Scientist: What is the target?

Colleague: An Rrf2 family transcriptional regulator from Streptococcus, paired with a 68-residue minibinder. The structures and outcomes we discuss are all computed at the binding interface, not measured.

Scientist: The target sequence is MQISNRFSIGVHILVLVALQEEAEILTSEGLAASVGVNPVIVRKVMSQLRQAQLIQTRQGLAGIELGREPAAISLFDIYQATGGIGADKLFRYHDAPNPQCEVGRTIHGVLDHHLQEVQAAMEAPLKQQSLADILKTSQEKQKG

The starting binder is SKERELKKGIVEKFLRKNPNADWDKDFDKFKKEFLREAKEEGKNFEMTAEFIDPLFFIFDEVKEKLKQ

Predicted complex (target, then binder):
Amino acid sequence: MQISNRFSIGVHILVLVALQEEAEILTSEGLAASVGVNPVIVRKVMSQLRQAQLIQTRQGLAGIELGREPAAISLFDIYQATGGIGADKLFRYHDAPNPQCEVGRTIHGVLDHHLQEVQAAMEAPLKQQSLADILKTSQEKQKG
Amino acid sequence: SKERELKKGIVEKFLRKNPNADWDKDFDKFKKEFLREAKEEGKNFEMTAEFIDPLFFIFDEVKEKLKQ
């Protein structure tokens, strides 16, 4: 699957930020402890989320906060933010088809044409769900 | 704030000299140079967790800016 585990790490981080957890939890080390990964991975995902404006530093204070309201953060926004090169594609293609071959020259475009419905079918539910929906489900499963 | 601008200035100076620096791989080099530059400006910062995470975000922000 082309969706990396950074997507789920990103969602986990954003839930903790949205719940306004204590400052000690919202450090690289605190987030890493909750997520269960190395702080290096957390910092890479935090950088991705910041660059996508899904989190921001608090003005004049230590800590981080959401860059938008939870309802304004789609799962697709998180998917795009946490993906690497080729994050907009479900299938990663071979890198260097031979341009001197008619099939090699055209195969990526042919695959794009035939796989666009598959790509759209994966993306559409991500675009229709938000961090607010995730928070609601999370609270329901905690029975709190 | 004046402190945030001081930190940004030090980080920018470091990243202009080390454009490919990575926070995790190059942290020891960055820490040494950051503390030296801060001391020259009369500041003796302690690298606690509360200091390091905001500094990481400054580093990340400046690095993004300089790539533009």

Where do they meet?

Colleague: On target helices bearing Ser28, Arg43, Lys44, Ser47 and Arg50, and on neighboring strands and loops. The binder presents a loop, Asp22 to Asp24, and its third helix, including Asp53, Phe56, Phe57, Asp60 and Glu64.

Scientist: What do A49D and I52K do?

Colleague: Predicted binding is improved, making this the best design so far. Both sit in the binder's third helix, where neither original residue touches the target steadily. Nor does Lys52, and Asp49 lands near the target's like-charged Glu29, so the contacts don't explain the gain.

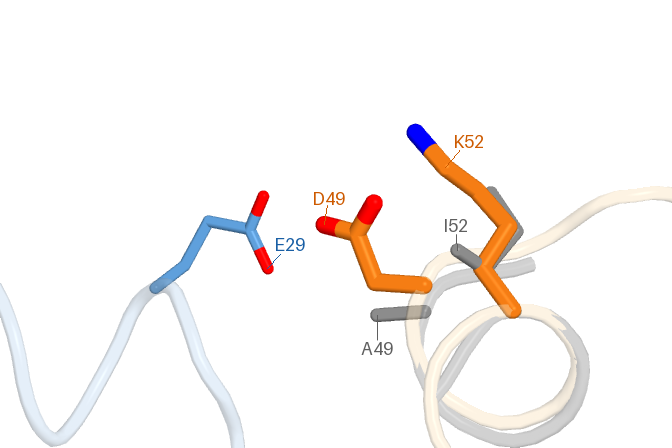
A49D and I52K with target Glu29, showing old side chains in gray, new ones in orange and target residues in blue. Each close-up shows one of several predicted models, with close polar atoms joined by dashes; a bond that most other predictions lack is treated as absent in the text.

Scientist: And D24N with D53E on top of that?

Colleague: That mutant is expected to be a much weaker binder, and no reliable pose emerges. The binder's Asp24 normally rests on target Val40 and forms a salt bridge with Arg43, while Asp53 hydrogen-bonds to the side chain and backbone of target Ser28. Asparagine removes a charge and glutamate adds length; either could be responsible.

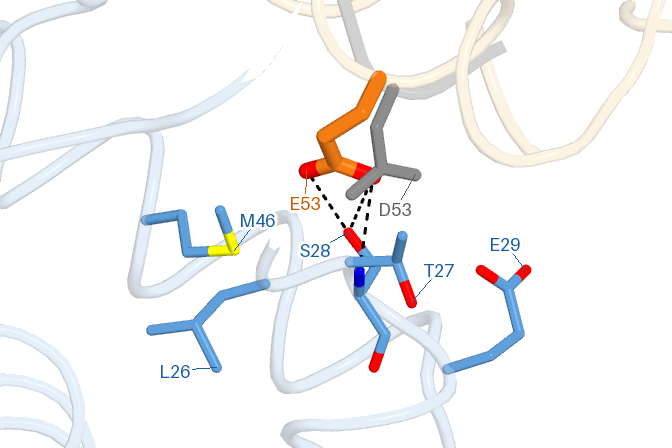
D53E beside target Thr27, Ser28 and Glu29.

Scientist: What about D24V, D49V, F56E and E64T?

Colleague: Predicted affinity decreases sharply, and the binder's placement is uncertain. Its Asp24 and Phe56 ordinarily meet target Arg43, and its Glu64 pairs with Arg50. Removing two salt-bridging acids and an aromatic ring probably outweighs any relief from taking Asp49 away from target Glu29.

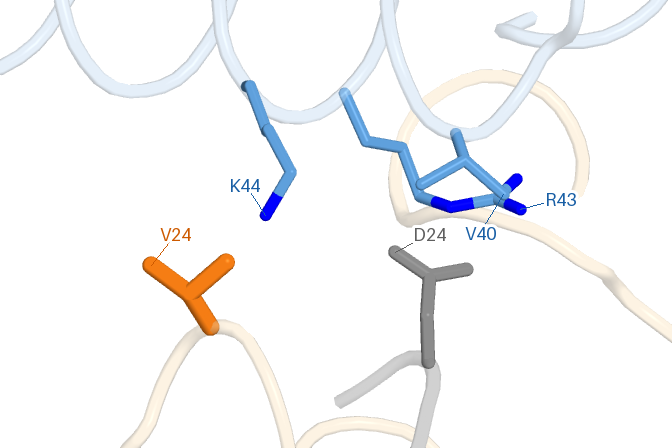
D24V overlaid on the earlier pose, with target Val40, Arg43 and Lys44.

Scientist: Suppose we combine D53E with E64K?

Colleague: The calculation strongly disfavors it and settles on no trustworthy complex. Lysine would put a positive charge where the binder's Glu64 pairs with target Arg50, while the longer Glu53 may fit Ser28 poorly.

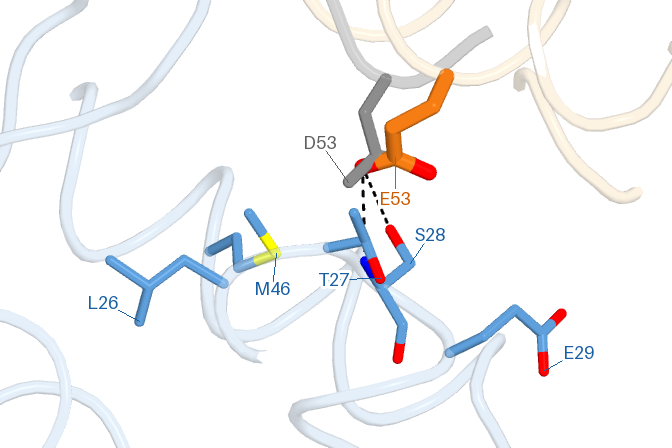
D53E with target Leu26, Thr27, Ser28 and Met46.

Scientist: How do F56A and D60I fare?

Colleague: They are predicted to diminish binding greatly, leaving the pose unresolved. The binder's Asp60 hydrogen-bonds to target Ser47 and forms a salt bridge with Arg50; isoleucine's side chain can do neither. Alanine also removes the ring lying against target Arg43.

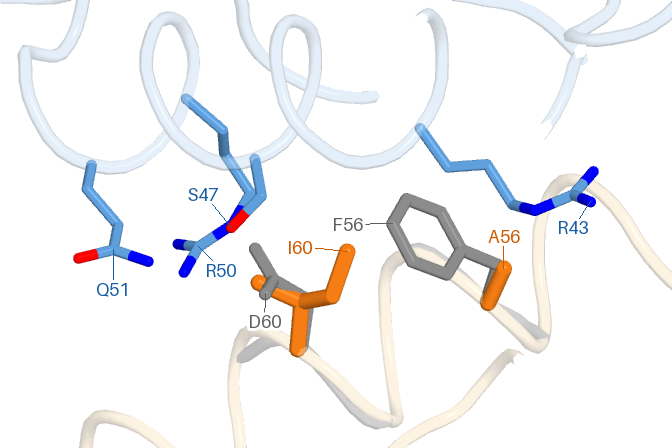
F56A and D60I overlaid on the earlier pose, with target Arg43, Ser47 and Arg50.

Scientist: What happens with D53N and E64L?

Colleague: Predicted binding is greatly reduced, with no dependable docking. Asparagine keeps aspartate's size, but turns an acceptor oxygen into a donor group, which may suit target Ser28 less. Leucine cannot form the salt bridge to target Arg50, so the cause remains ambiguous.

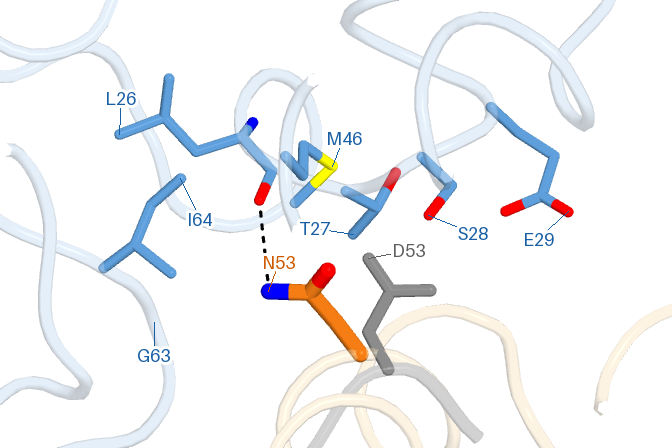
D53N near target Thr27, Ser28 and Ile64.

Scientist: Take W23F, E41N, F51L and F57L together.

Colleague: Predicted affinity decreases steeply. The binder's Phe57 nestles among target Met46, Arg50, Ile55, Thr57 and Ile64, whereas leucine reaches only Arg50 and Thr57. Phe23 still leans on target Arg43, and binder positions 41 and 51 have no lasting contact either way. An underfilled hydrophobic patch is the likeliest explanation, though F57L isn't isolated.

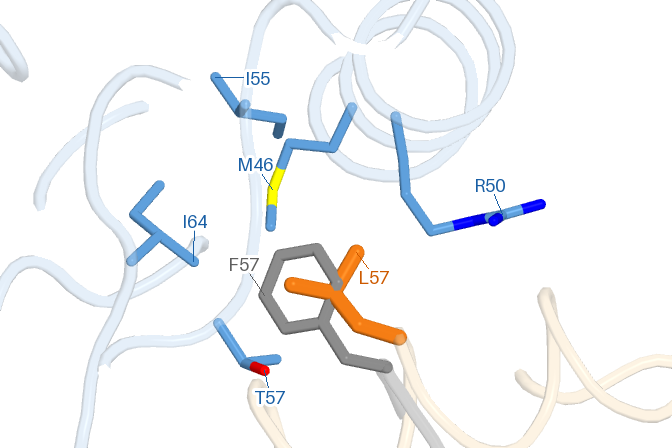
F57L among target Met46, Arg50, Ile55, Thr57 and Ile64.

Scientist: What comes of P54R and K67N?

Colleague: The pair is predicted to boost binding and joins A49D and I52K in the best design so far. The binder's Arg54 only grazes target Ala62, while the former proline and both residues at 67 make no stable contact. Removing proline may steady the third helix, but that is an inference.

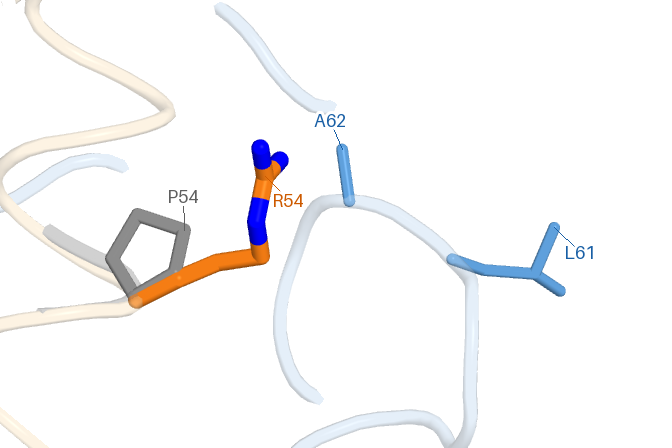
P54R near target Leu61 and Ala62.

Scientist: And D24W with D53S?

Colleague: A far weaker binder is expected, with no convincing pose. Tryptophan adds bulk and cannot form the salt bridge to target Arg43. Serine can hydrogen-bond, but may be too short to reproduce the binder's Asp53 contacts with target Thr27 and Ser28.

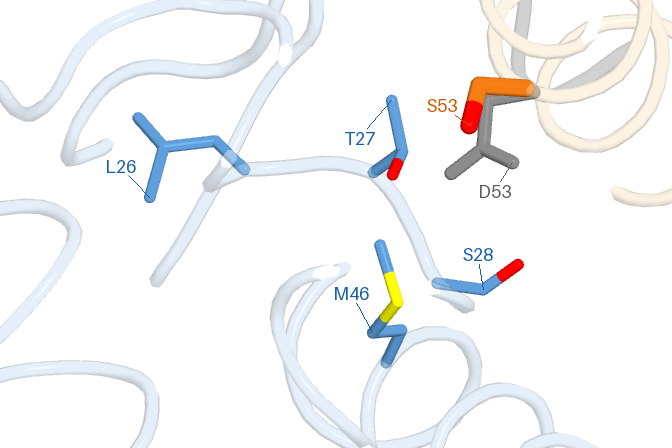
D53S overlaid on the earlier pose, with target Leu26, Thr27 and Ser28.

Scientist: How about F56L and F57Y?

Colleague: These are heavily disfavored by the calculation, which cannot place the binder with confidence. Leucine lacks the flat face that Phe56 offers target Arg43. Tyrosine keeps its ring, but its hydroxyl may be unwelcome near target Met46, Ile55 and Ile64. Even conservative edits can change the fit.

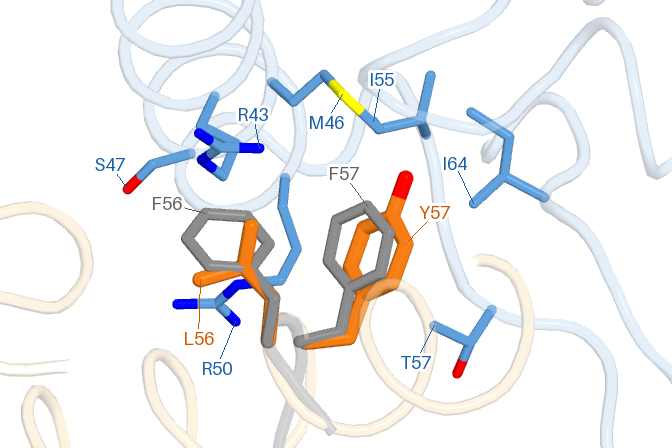
F56L and F57Y overlaid on the earlier pose, with target Arg43, Met46, Ile55 and Ile64.

Scientist: What do D26N, K32A, E37Q and R54Q give?

Colleague: Predicted affinity increases, so all four enter the best design so far. The first three lie in the binder's second helix, without steady target contacts before or after, and Gln54 brushes target Ala62 as arginine did. Elsewhere, the binder's Asp22 regains its starting salt bridge with target Lys44, Asp49 touches Glu29, and Glu50 meets Ile25. The benefit may therefore be indirect, through how the binder sits.

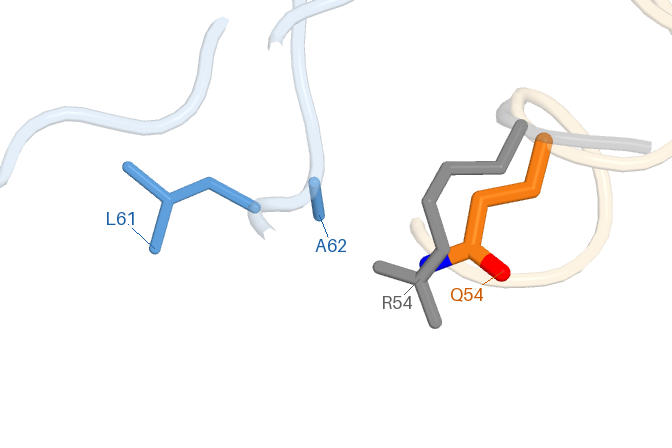
R54Q beside target Leu61 and Ala62.

Scientist: What about F56D with D60H?

Colleague: Predicted binding is severely reduced, and the arrangement is unreliable. Aspartate might seem a match for target Arg43, but it gives up the ring's broad contact. Histidine, bulkier and usually neutral, is probably a poor substitute for the acid facing target Ser47 and Arg50.

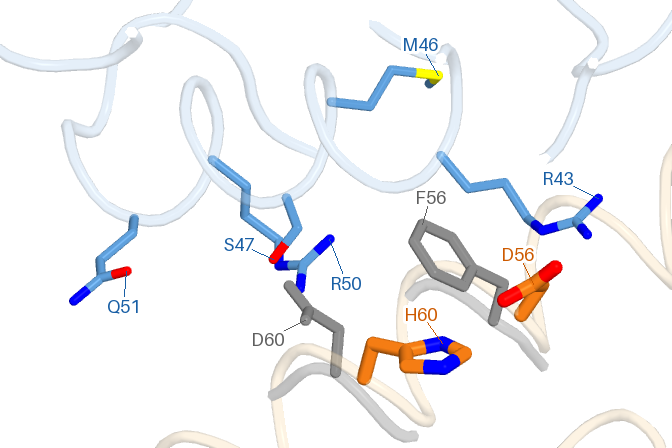
F56D and D60H with target Arg43, Ser47 and Arg50.

Scientist: And D24I plus E61Y?

Colleague: This mutant is predicted to diminish binding substantially. The binder's Tyr61 skims target Arg50 just as glutamate did, but Ile24 loses both Val40 and Arg43. Its neighbors let go too, Asp22 from target Lys44 and Trp23 from Arg43, and Glu50 leaves Ile25. That suggests Asp24 anchors the whole loop.

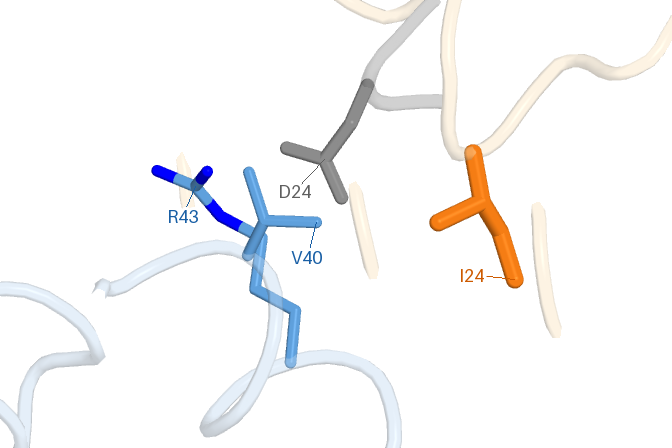
D24I with target Val40 and Arg43.

Scientist: Where do W23F and E64I leave us?

Colleague: With what is expected to be a weaker binder, though the drop is less drastic. The binder's Phe23 retains target Arg43, and Ile64 keeps Gln51 but forfeits the Arg50 salt bridge. Phe57 loses target Ile55, Asp60 sits less snugly on Ser47, and Asp49 and Lys52 approach like charges on the target. The missing salt bridge may loosen the helix, although W23F could contribute.

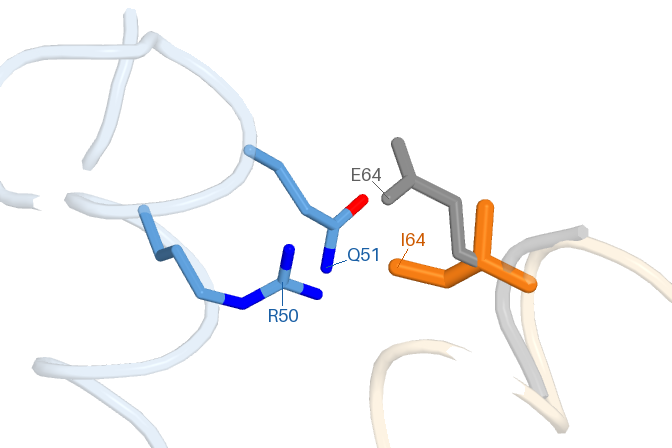
E64I beside target Arg50 and Gln51.

Scientist: What of Q37E and Q54E?

Colleague: Predicted binding is essentially unchanged, and the best design so far keeps both glutamines. Binder position 37 stays clear of the target, and Glu54 gives up only a faint touch on target Ala62, so little seems to be at stake.

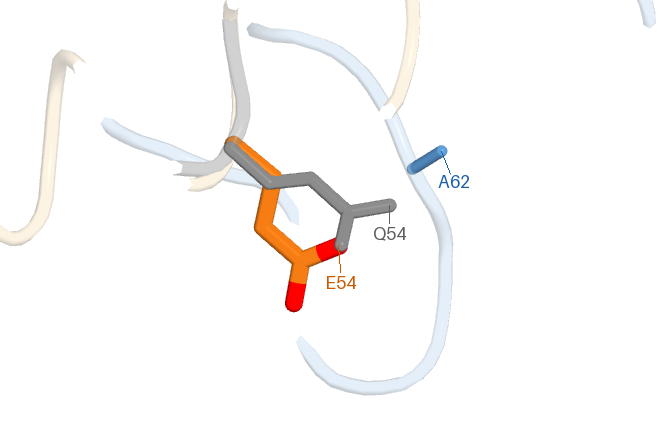
Q54E near target Ala62.

Scientist: And D24P with D60A?

Colleague: Predicted affinity decreases dramatically, without a credible pose. The edits remove the acids paired with target Arg43 and Arg50, along with the side chain that hydrogen-bonds to Ser47. Proline may also distort the binder's loop.

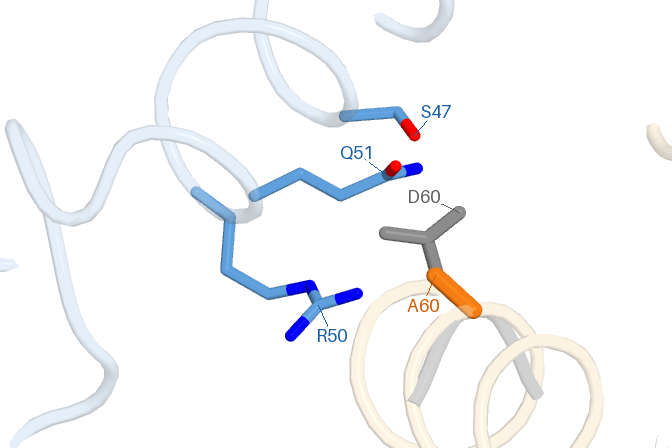
D60A overlaid on the earlier pose, with target Ser47, Arg50 and Gln51.

Scientist: Which design is best overall?

Colleague: The one carrying D26N, K32A, E37Q, A49D, I52K, P54Q and K67N. It is expected to be a much stronger binder than the start, and its modelled interface is confident.

Its sequence is SKERELKKGIVEKFLRKNPNADWDKNFDKFKAEFLRQAKEEGKNFEMTDEFKDQLFFIFDEVKEKLNQ

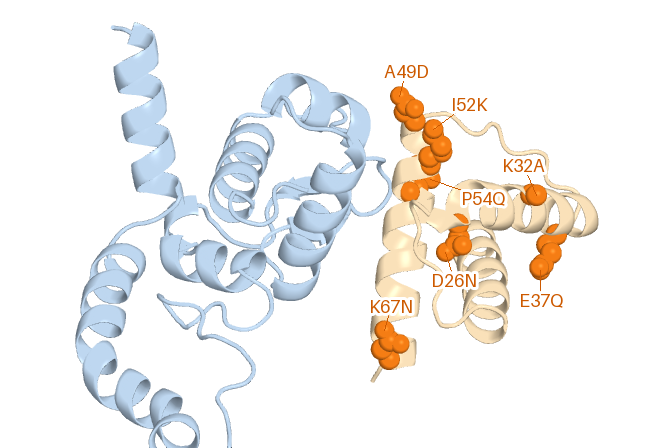
The final complex, with the target pale blue, the binder pale orange and side chains that differ from the start as orange spheres.

Scientist: So what does this target want from a binder?

Colleague: The predictions favor acids facing its basic residues: binder Asp22 for Lys44, Asp24 for Arg43, and Asp60 and Glu64 for Arg50. They also favor Asp53 against target Ser28, aromatic rings at binder positions 23 and 56 against Arg43, and Phe57 in the patch formed by target Met46, Ile55 and Ile64.

Edits always came in groups, so individual roles are inferred. Still, the predictions argue against neutralizing or reversing those acids, resizing Asp53, or replacing either phenylalanine. The predicted gains come from leaving that core intact and editing its surroundings.